# Reshaping a nanobody against a Dyadobacter HNH protein

The nanobody covers a surface of short helices and loops, mixing aromatic and charged side chains, on an HNH endonuclease signature motif containing protein from Dyadobacter. All structures and binding effects described here are computed, not measured.

Target sequence: MRRKQQSSLATRTKTEILKIRNCRLWRNHVRVQQLIDFPWCQKCYERAKLTPAQEVDHIIPLEEGGEAFDPKNLKSLCKRCHVIKSAEEARNRAKKKNKLNRTITLHQH

Starting nanobody: DVQLQESGGGSVQAGGSLTLSCTASGLTSSNYALGWYRQAPGKERELIATITASGRTNYKDSVQGRFIITRDNTGDNTKSTVTLQMNRLKPEDTAVYYCNTPDRDTGEFTWGQGTRVTVSS

Predicted complex (target, then binder):
Amino acid sequence: MRRKQQSSLATRTKTEILKIRNCRLWRNHVRVQQLIDFPWCQKCYERAKLTPAQEVDHIIPLEEGGEAFDPKNLKSLCKRCHVIKSAEEARNRAKKKNKLNRTITLHQH
Amino acid sequence: DVQLQESGGGSVQAGGSLTLSCTASGLTSSNYALGWYRQAPGKERELIATITASGRTNYKDSVQGRFIITRDNTGDNTKSTVTLQMNRLKPEDTAVYYCNTPDRDTGEFTWGQGTRVTVSS
């Protein structure tokens, strides 16, 4: 019997993320239910603006070990807000790598 | 027309609690989310909590774990009462609090007078 290892706190590989995004649970149930529950862009809603949602986004990204199917880790977004958030997440990952490299350098005499 | 009335504001010492109420009438049989917004002096209005018709909630990080939004759906869905239980209040929570729901057809939000909350240190 092949055992599926679930390291809940570790970051995910690209293959693991693609498997999640392609599975029927995500595509046909979890994503669909989120858009039914909140069909409007939640970022625009914060500004009291009603904009249709087109994407379901993970608040804590899958790349960073965020829960894939928990509705509390999901947000409905329009395409514009989704693009903006994705760009900021990429910036933050780059900052995190730079901070780690500086810390390692200081401690490695 | 959707009509909204906020109540329950007042003055309280830091660490105290208040419960705000929002009565919404004129709702259609739709799936409107209801939200609580607040506006502190000199600041922009910000959304702090939402609750959907199905009862799902979302909170701004600054209030998560301290504020609880609930919705009473026991009547017909043309009327709704939404409450905001505010616990462990901080001076930073001082603001006028508004509830709101969008007009689904126009995508517009209409604002009432709000209810004032003052938290003294």

Numbering is sequential along each chain, not by an antibody scheme. Every substitution is in the binder and is judged against the reference, the best design so far. At the start, the binder's framework residues Tyr37, Leu47 and Trp111 rest on the target's Tyr45, Glu46 and Ala48, with the three CDR loops alongside.

## Design 1

The predicted outcome of arginine 56 to aspartate, glycine 107 to tryptophan and phenylalanine 109 to valine is a large loss of binding. No reliable complex emerges. Arg56 in CDR2 forms a salt bridge with target Asp37, which aspartate could repel, and valine may cover less of the target's Tyr45-to-Leu50 stretch than Phe109 in CDR3. No single cause is isolated.

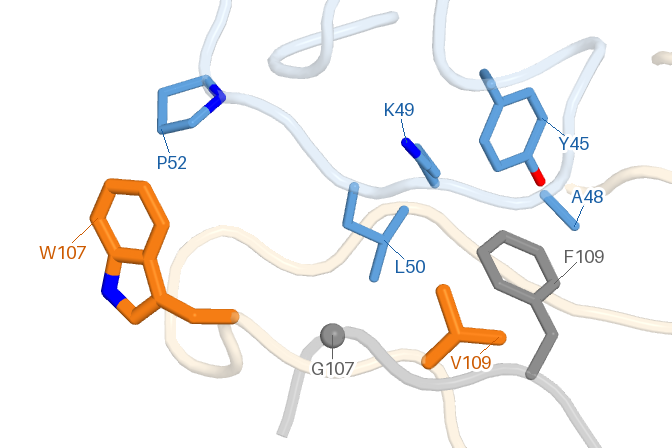
Val109 and Trp107 near target Tyr45, Leu50 and Pro52, with old side chains gray, new ones orange and target residues blue. Each close-up shows one of several predicted models, with close polar atoms joined by dashes; the text follows the consensus of the predictions, so the two can differ.

## Design 2

With proline 102 to arginine, the binder is predicted to bind far less readily, and its placement becomes uncertain. Pro102 in CDR3 lies against target Tyr45 and Leu50, a hydrophobic spot that probably cannot accommodate a long, charged side chain.

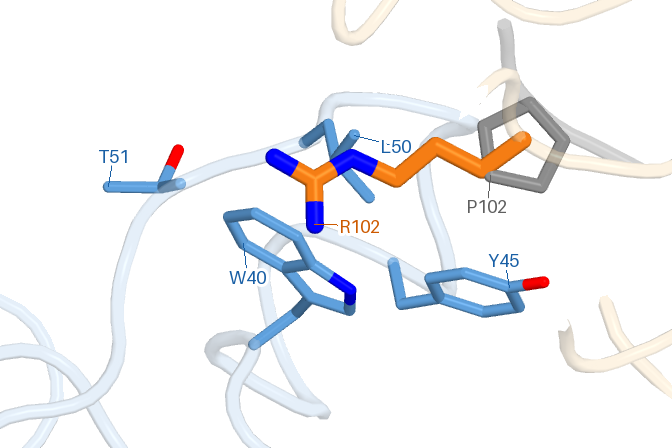
Arg102, laid onto the earlier pose, near target Trp40, Tyr45 and Leu50.

## Design 3

Against the reference, alanine 33 to phenylalanine is predicted to make a better binder. Ala33 in CDR1 touches target Phe38 and makes a backbone hydrogen bond to Tyr45. The ring gives up that bond but contacts Phe38, Pro39, Trp40 and Tyr45, apparently filling an aromatic hollow. This design becomes the reference.

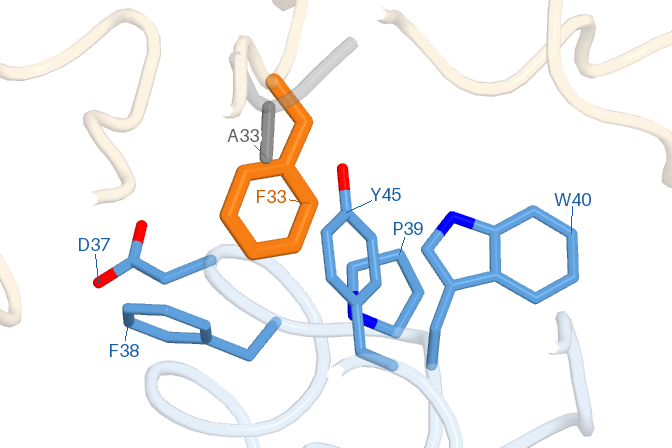
Phe33 among target Phe38, Pro39, Trp40 and Tyr45.

## Design 4

Glycine 35 to phenylalanine, serine 54 to alanine and asparagine 58 to leucine bring a large predicted loss of binding, with no dependable pose. The original residues only graze the target. A ring replacing Gly35 in CDR1 might crowd target Tyr45, but the effects cannot be separated.

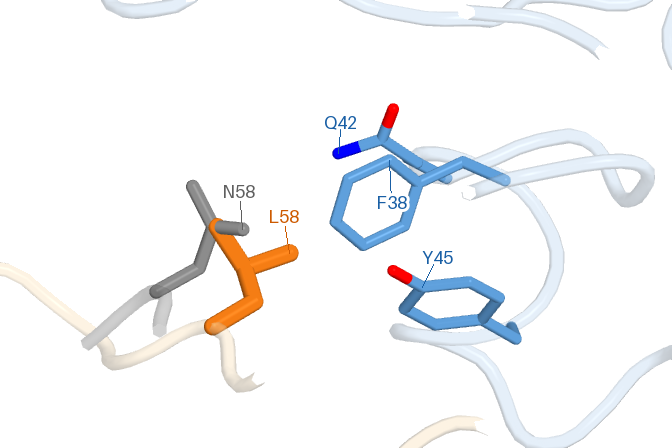
Leu58 near target Phe38, Gln42 and Tyr45.

## Design 5

Given asparagine 58 to isoleucine, the binder is expected to bind more readily. Asn58 in CDR2 just brushes target Phe38 and Gln42, whereas isoleucine settles against Phe38, plausibly a better match for that nonpolar ring. Binder Leu47 also gains a backbone hydrogen bond with target Glu46. The substitution is carried forward.

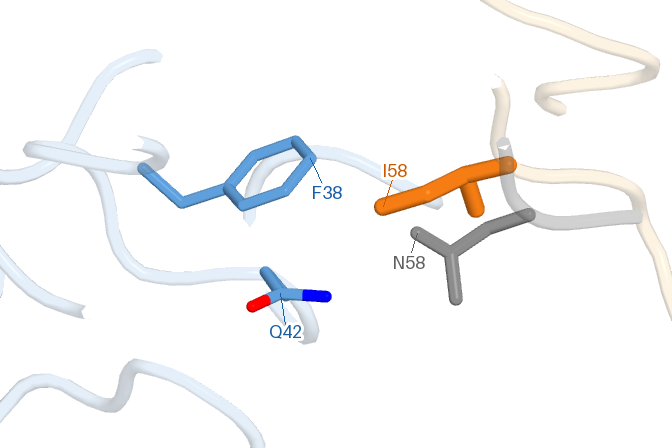
Ile58 beside target Phe38 and Gln42.

## Design 6

Phenylalanine 33 to asparagine, aspartate 103 to isoleucine and glycine 107 to arginine are predicted to leave a much poorer binder, with no trustworthy pose. Asp103 and Gly107 in CDR3 make little contact, so losing Phe33's packing on target Phe38 and Pro39 is a plausible, though unisolated, cause.

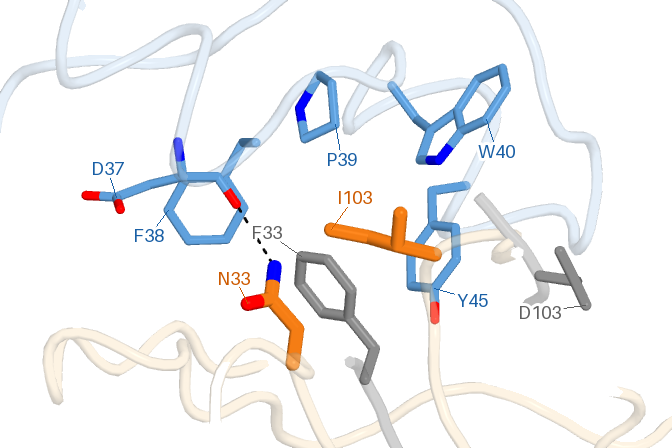
Asn33 and Ile103 near target Phe38, Pro39 and Trp40.

## Design 7

The computed outcome of proline 102 to alanine, aspartate 103 to asparagine and glycine 107 to asparagine is a gain in binding. Ala102 keeps proline's contacts with target Trp40 and Leu50, and Asn103 stays peripheral. Where glycine offers almost nothing, Asn107 hydrogen-bonds to Trp40 and rests on target Pro52. That bond may contribute, but credit belongs to the set, which enters the reference.

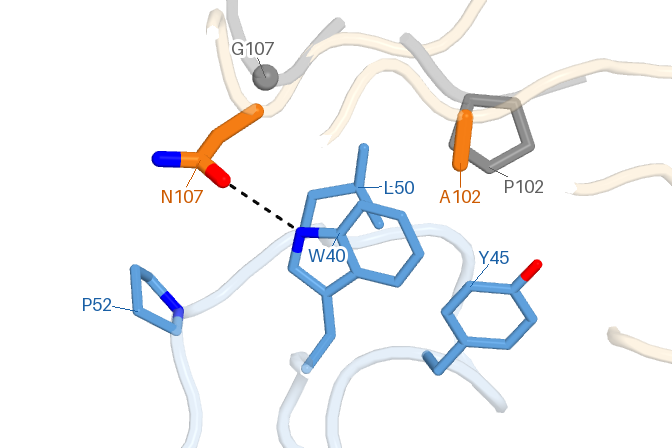
Ala102 and Asn107 near target Trp40, Leu50 and Pro52.

## Design 8

After phenylalanine 33 to tryptophan, threonine 52 to isoleucine and arginine 104 to tyrosine, the binder is predicted to bind less readily. Trp33 touches more of the aromatic patch, and Tyr104 in CDR3 lies on target Trp40 as arginine does. Ile52 in CDR2 loses threonine's hydrogen bond to target Asp37, but the contacts do not clearly explain the decline.

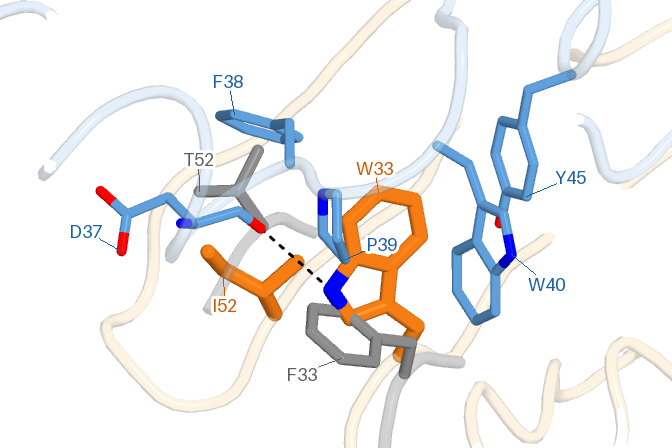
Trp33 and Ile52 near target Asp37, Phe38 and Trp40.

## Design 9

Against the reference, arginine 104 to lysine, asparagine 107 to threonine and glutamate 108 to proline are predicted to give a much poorer binder. Positions 104 and 107 lose their packing and hydrogen bond with target Trp40, and position 108 loses its faint touch on target Leu50. Proline may distort CDR3, pulling its neighbours away.

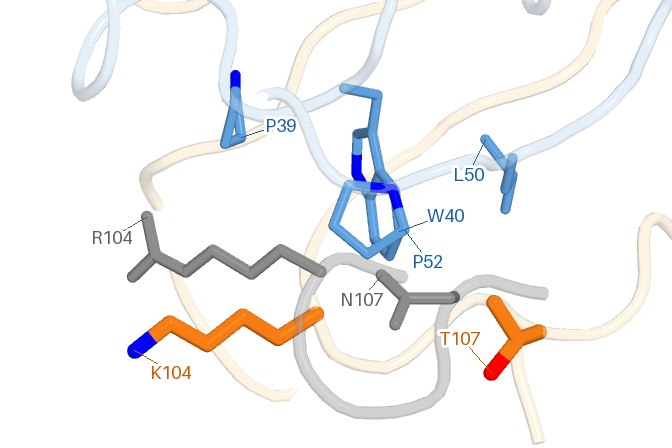
Thr107 and Lys104 near target Trp40 and Leu50.

## Design 10

The predicted outcome of serine 54 to arginine is no real change in binding. This CDR2 position trades hydrogen bonds to target Asp37 for packing and a salt bridge with it, apparently an even exchange. Serine stays.

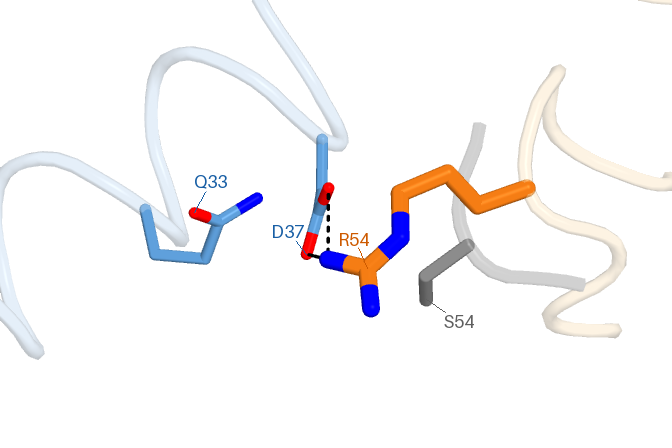
Arg54 near target Gln33 and Asp37.

## Design 11

With asparagine 107 to serine, the binder is expected to bind as before. Serine drops the contact with target Pro52 but keeps the hydrogen bond to Trp40, suggesting that either small polar residue serves. Asparagine stays.

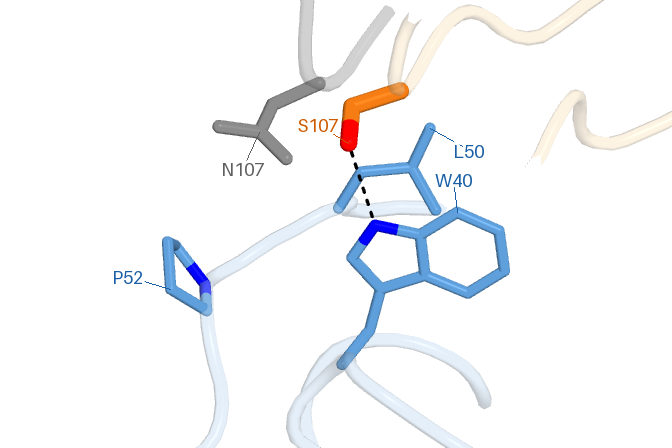
Ser107 near target Trp40, Leu50 and Pro52.

## Design 12

Threonine 52 to glycine, asparagine 103 to aspartate and arginine 104 to lysine are predicted to leave the binder essentially unchanged. Gly52 surrenders packing and the hydrogen bond to target Asp37, so that bond seems dispensable. Asp103 remains peripheral, and Lys104 still lies on target Trp40. None is kept.

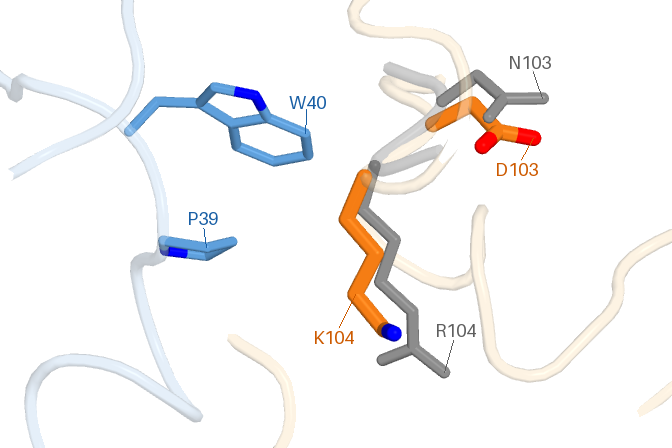
Lys104 and Asp103 near target Pro39 and Trp40.

## Design 13

The modelled outcome of threonine 52 to proline, arginine 56 to leucine and phenylalanine 109 to methionine is a gain in binding. Binder Pro52 leaves target Asp37 but stays on Phe38. Leu56 exchanges arginine's bonds to target Gln34 and Asp37 for packing on Pro71 and Lys72. Met109 keeps target Tyr45, Ala48 and Leu50, releasing Lys49.

Elsewhere, binder Arg104 shifts from target Trp40 to Pro39 and the Ile36 backbone. Nonpolar packing may outweigh the lost polar bonds, though no substitution is tested alone. All three enter the reference.

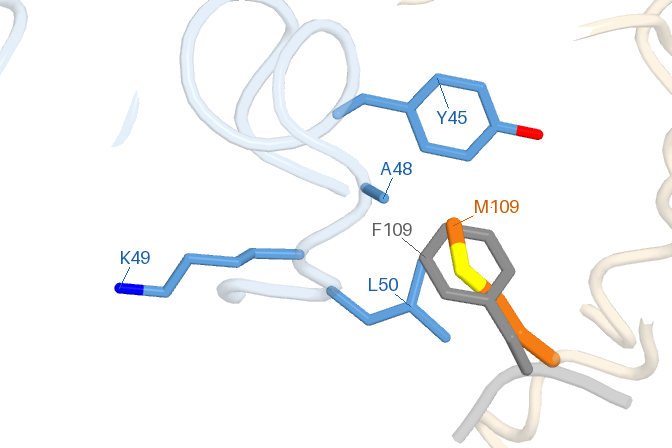
Met109 near target Tyr45, Ala48, Lys49 and Leu50.

## Design 14

Given phenylalanine 33 to leucine, leucine 56 to arginine and asparagine 107 to glycine, the binder is predicted to bind less readily. Arg56 regains its salt bridge with target Asp37, but binder residues 33, 102 and 107 all lose their hold on target Trp40. Uncovering that ring may be the cost.

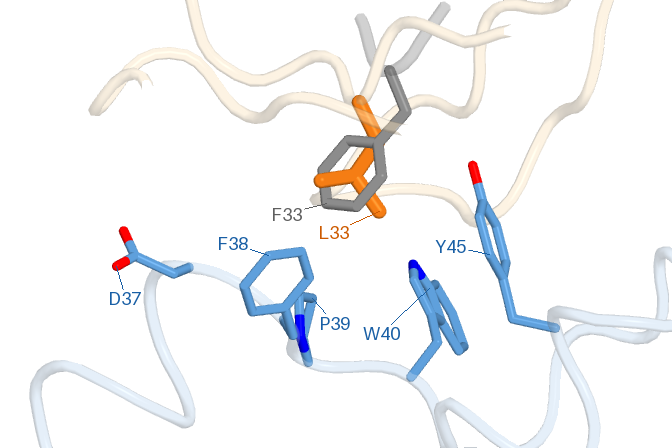
Leu33 near target Phe38, Trp40 and Tyr45.

## Design 15

Serine 54 to glycine, asparagine 100 to valine and asparagine 103 to glutamine are predicted to leave a poorer binder. Gly54 loses the hydrogen bond to target Asp37, a possible cause. In CDR3, Val100 loses a faint contact with target Tyr45, while Gln103 still only skims Trp40.

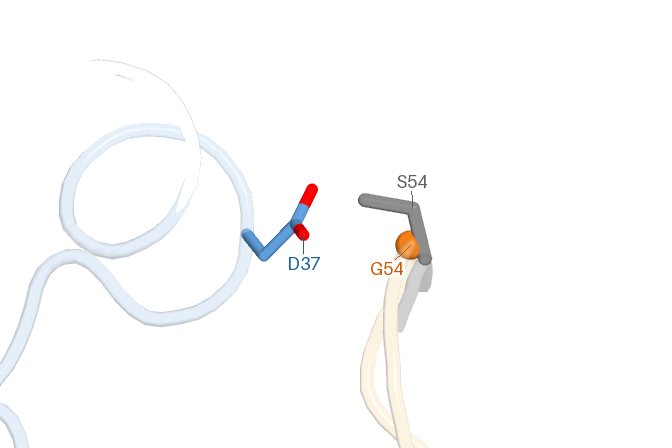
Gly54 beside target Asp37.

## Design 16

Isoleucine 58 to leucine, arginine 104 to lysine and asparagine 107 to aspartate produce no real change in predicted binding. Leu58 leans on target Phe38, Lys104 keeps the bond to the Ile36 backbone, and Asp107 keeps the bond to Trp40. These similar side chains appear to do the same jobs, and the reference stands.

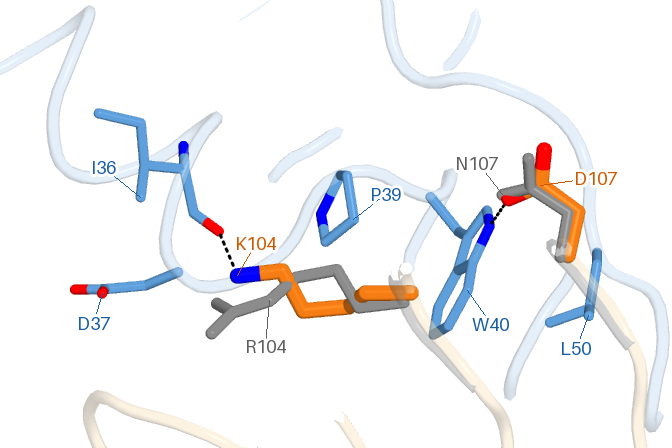
Lys104 and Asp107 near target Ile36, Pro39 and Trp40.

## Design 17

With isoleucine 58 to leucine alone, the binder is expected to bind as before. Isoleucine only grazes target Phe38 in this reference, and leucine's closer packing brings no evident benefit. Isoleucine stays.

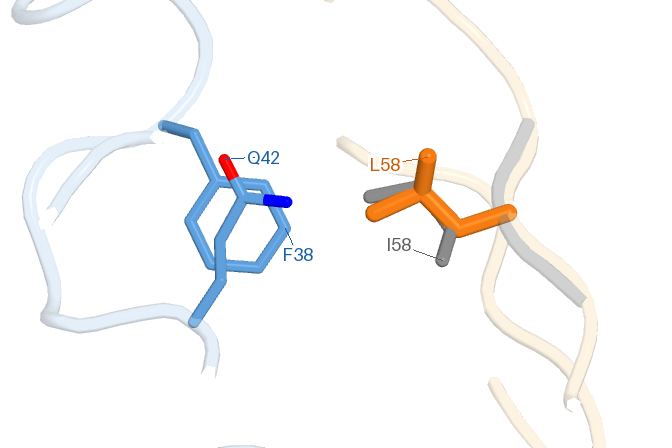
Leu58 beside target Phe38 and Gln42.

## What the target wants

Design 13 is the best overall, combining the substitutions of designs 3, 5, 7 and 13. It is predicted to bind far better than the starting nanobody, with a confidently modelled interface.

Final sequence: DVQLQESGGGSVQAGGSLTLSCTASGLTSSNYFLGWYRQAPGKERELIATIPASGLTIYKDSVQGRFIITRDNTGDNTKSTVTLQMNRLKPEDTAVYYCNTANRDTNEMTWGQGTRVTVSS

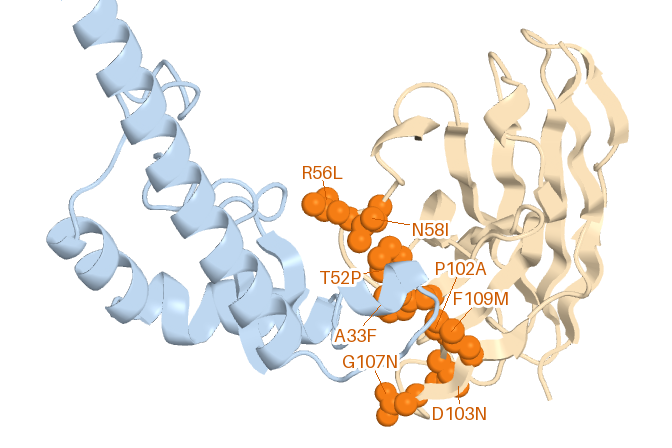
The whole final complex, with the target pale blue, the binder pale orange and side chains that differ from the start as orange spheres.

The predictions favor covering the target's Phe38, Trp40 and Tyr45 with nonpolar side chains: phenylalanine at binder position 33, isoleucine or leucine at 58, and a compact residue at 102. The gains at 33 and 58 are the only ones isolated. Pro52, Leu56 and Met109 are favored as a group, while binder Tyr37, Leu47, Thr50 and Trp111 hold the target's Tyr45-to-Ala48 helical stretch.

Around this core, the predictions favor polar partners: serine or arginine at 54 for target Asp37, arginine or lysine at 104 for the Ile36 backbone, and asparagine, serine or aspartate at 107 for Trp40. They argue most directly against arginine at 102. Aspartate at 56, a ring at 35, proline at 108 and shrinking Phe33 also look best avoided, although each appears only alongside other substitutions.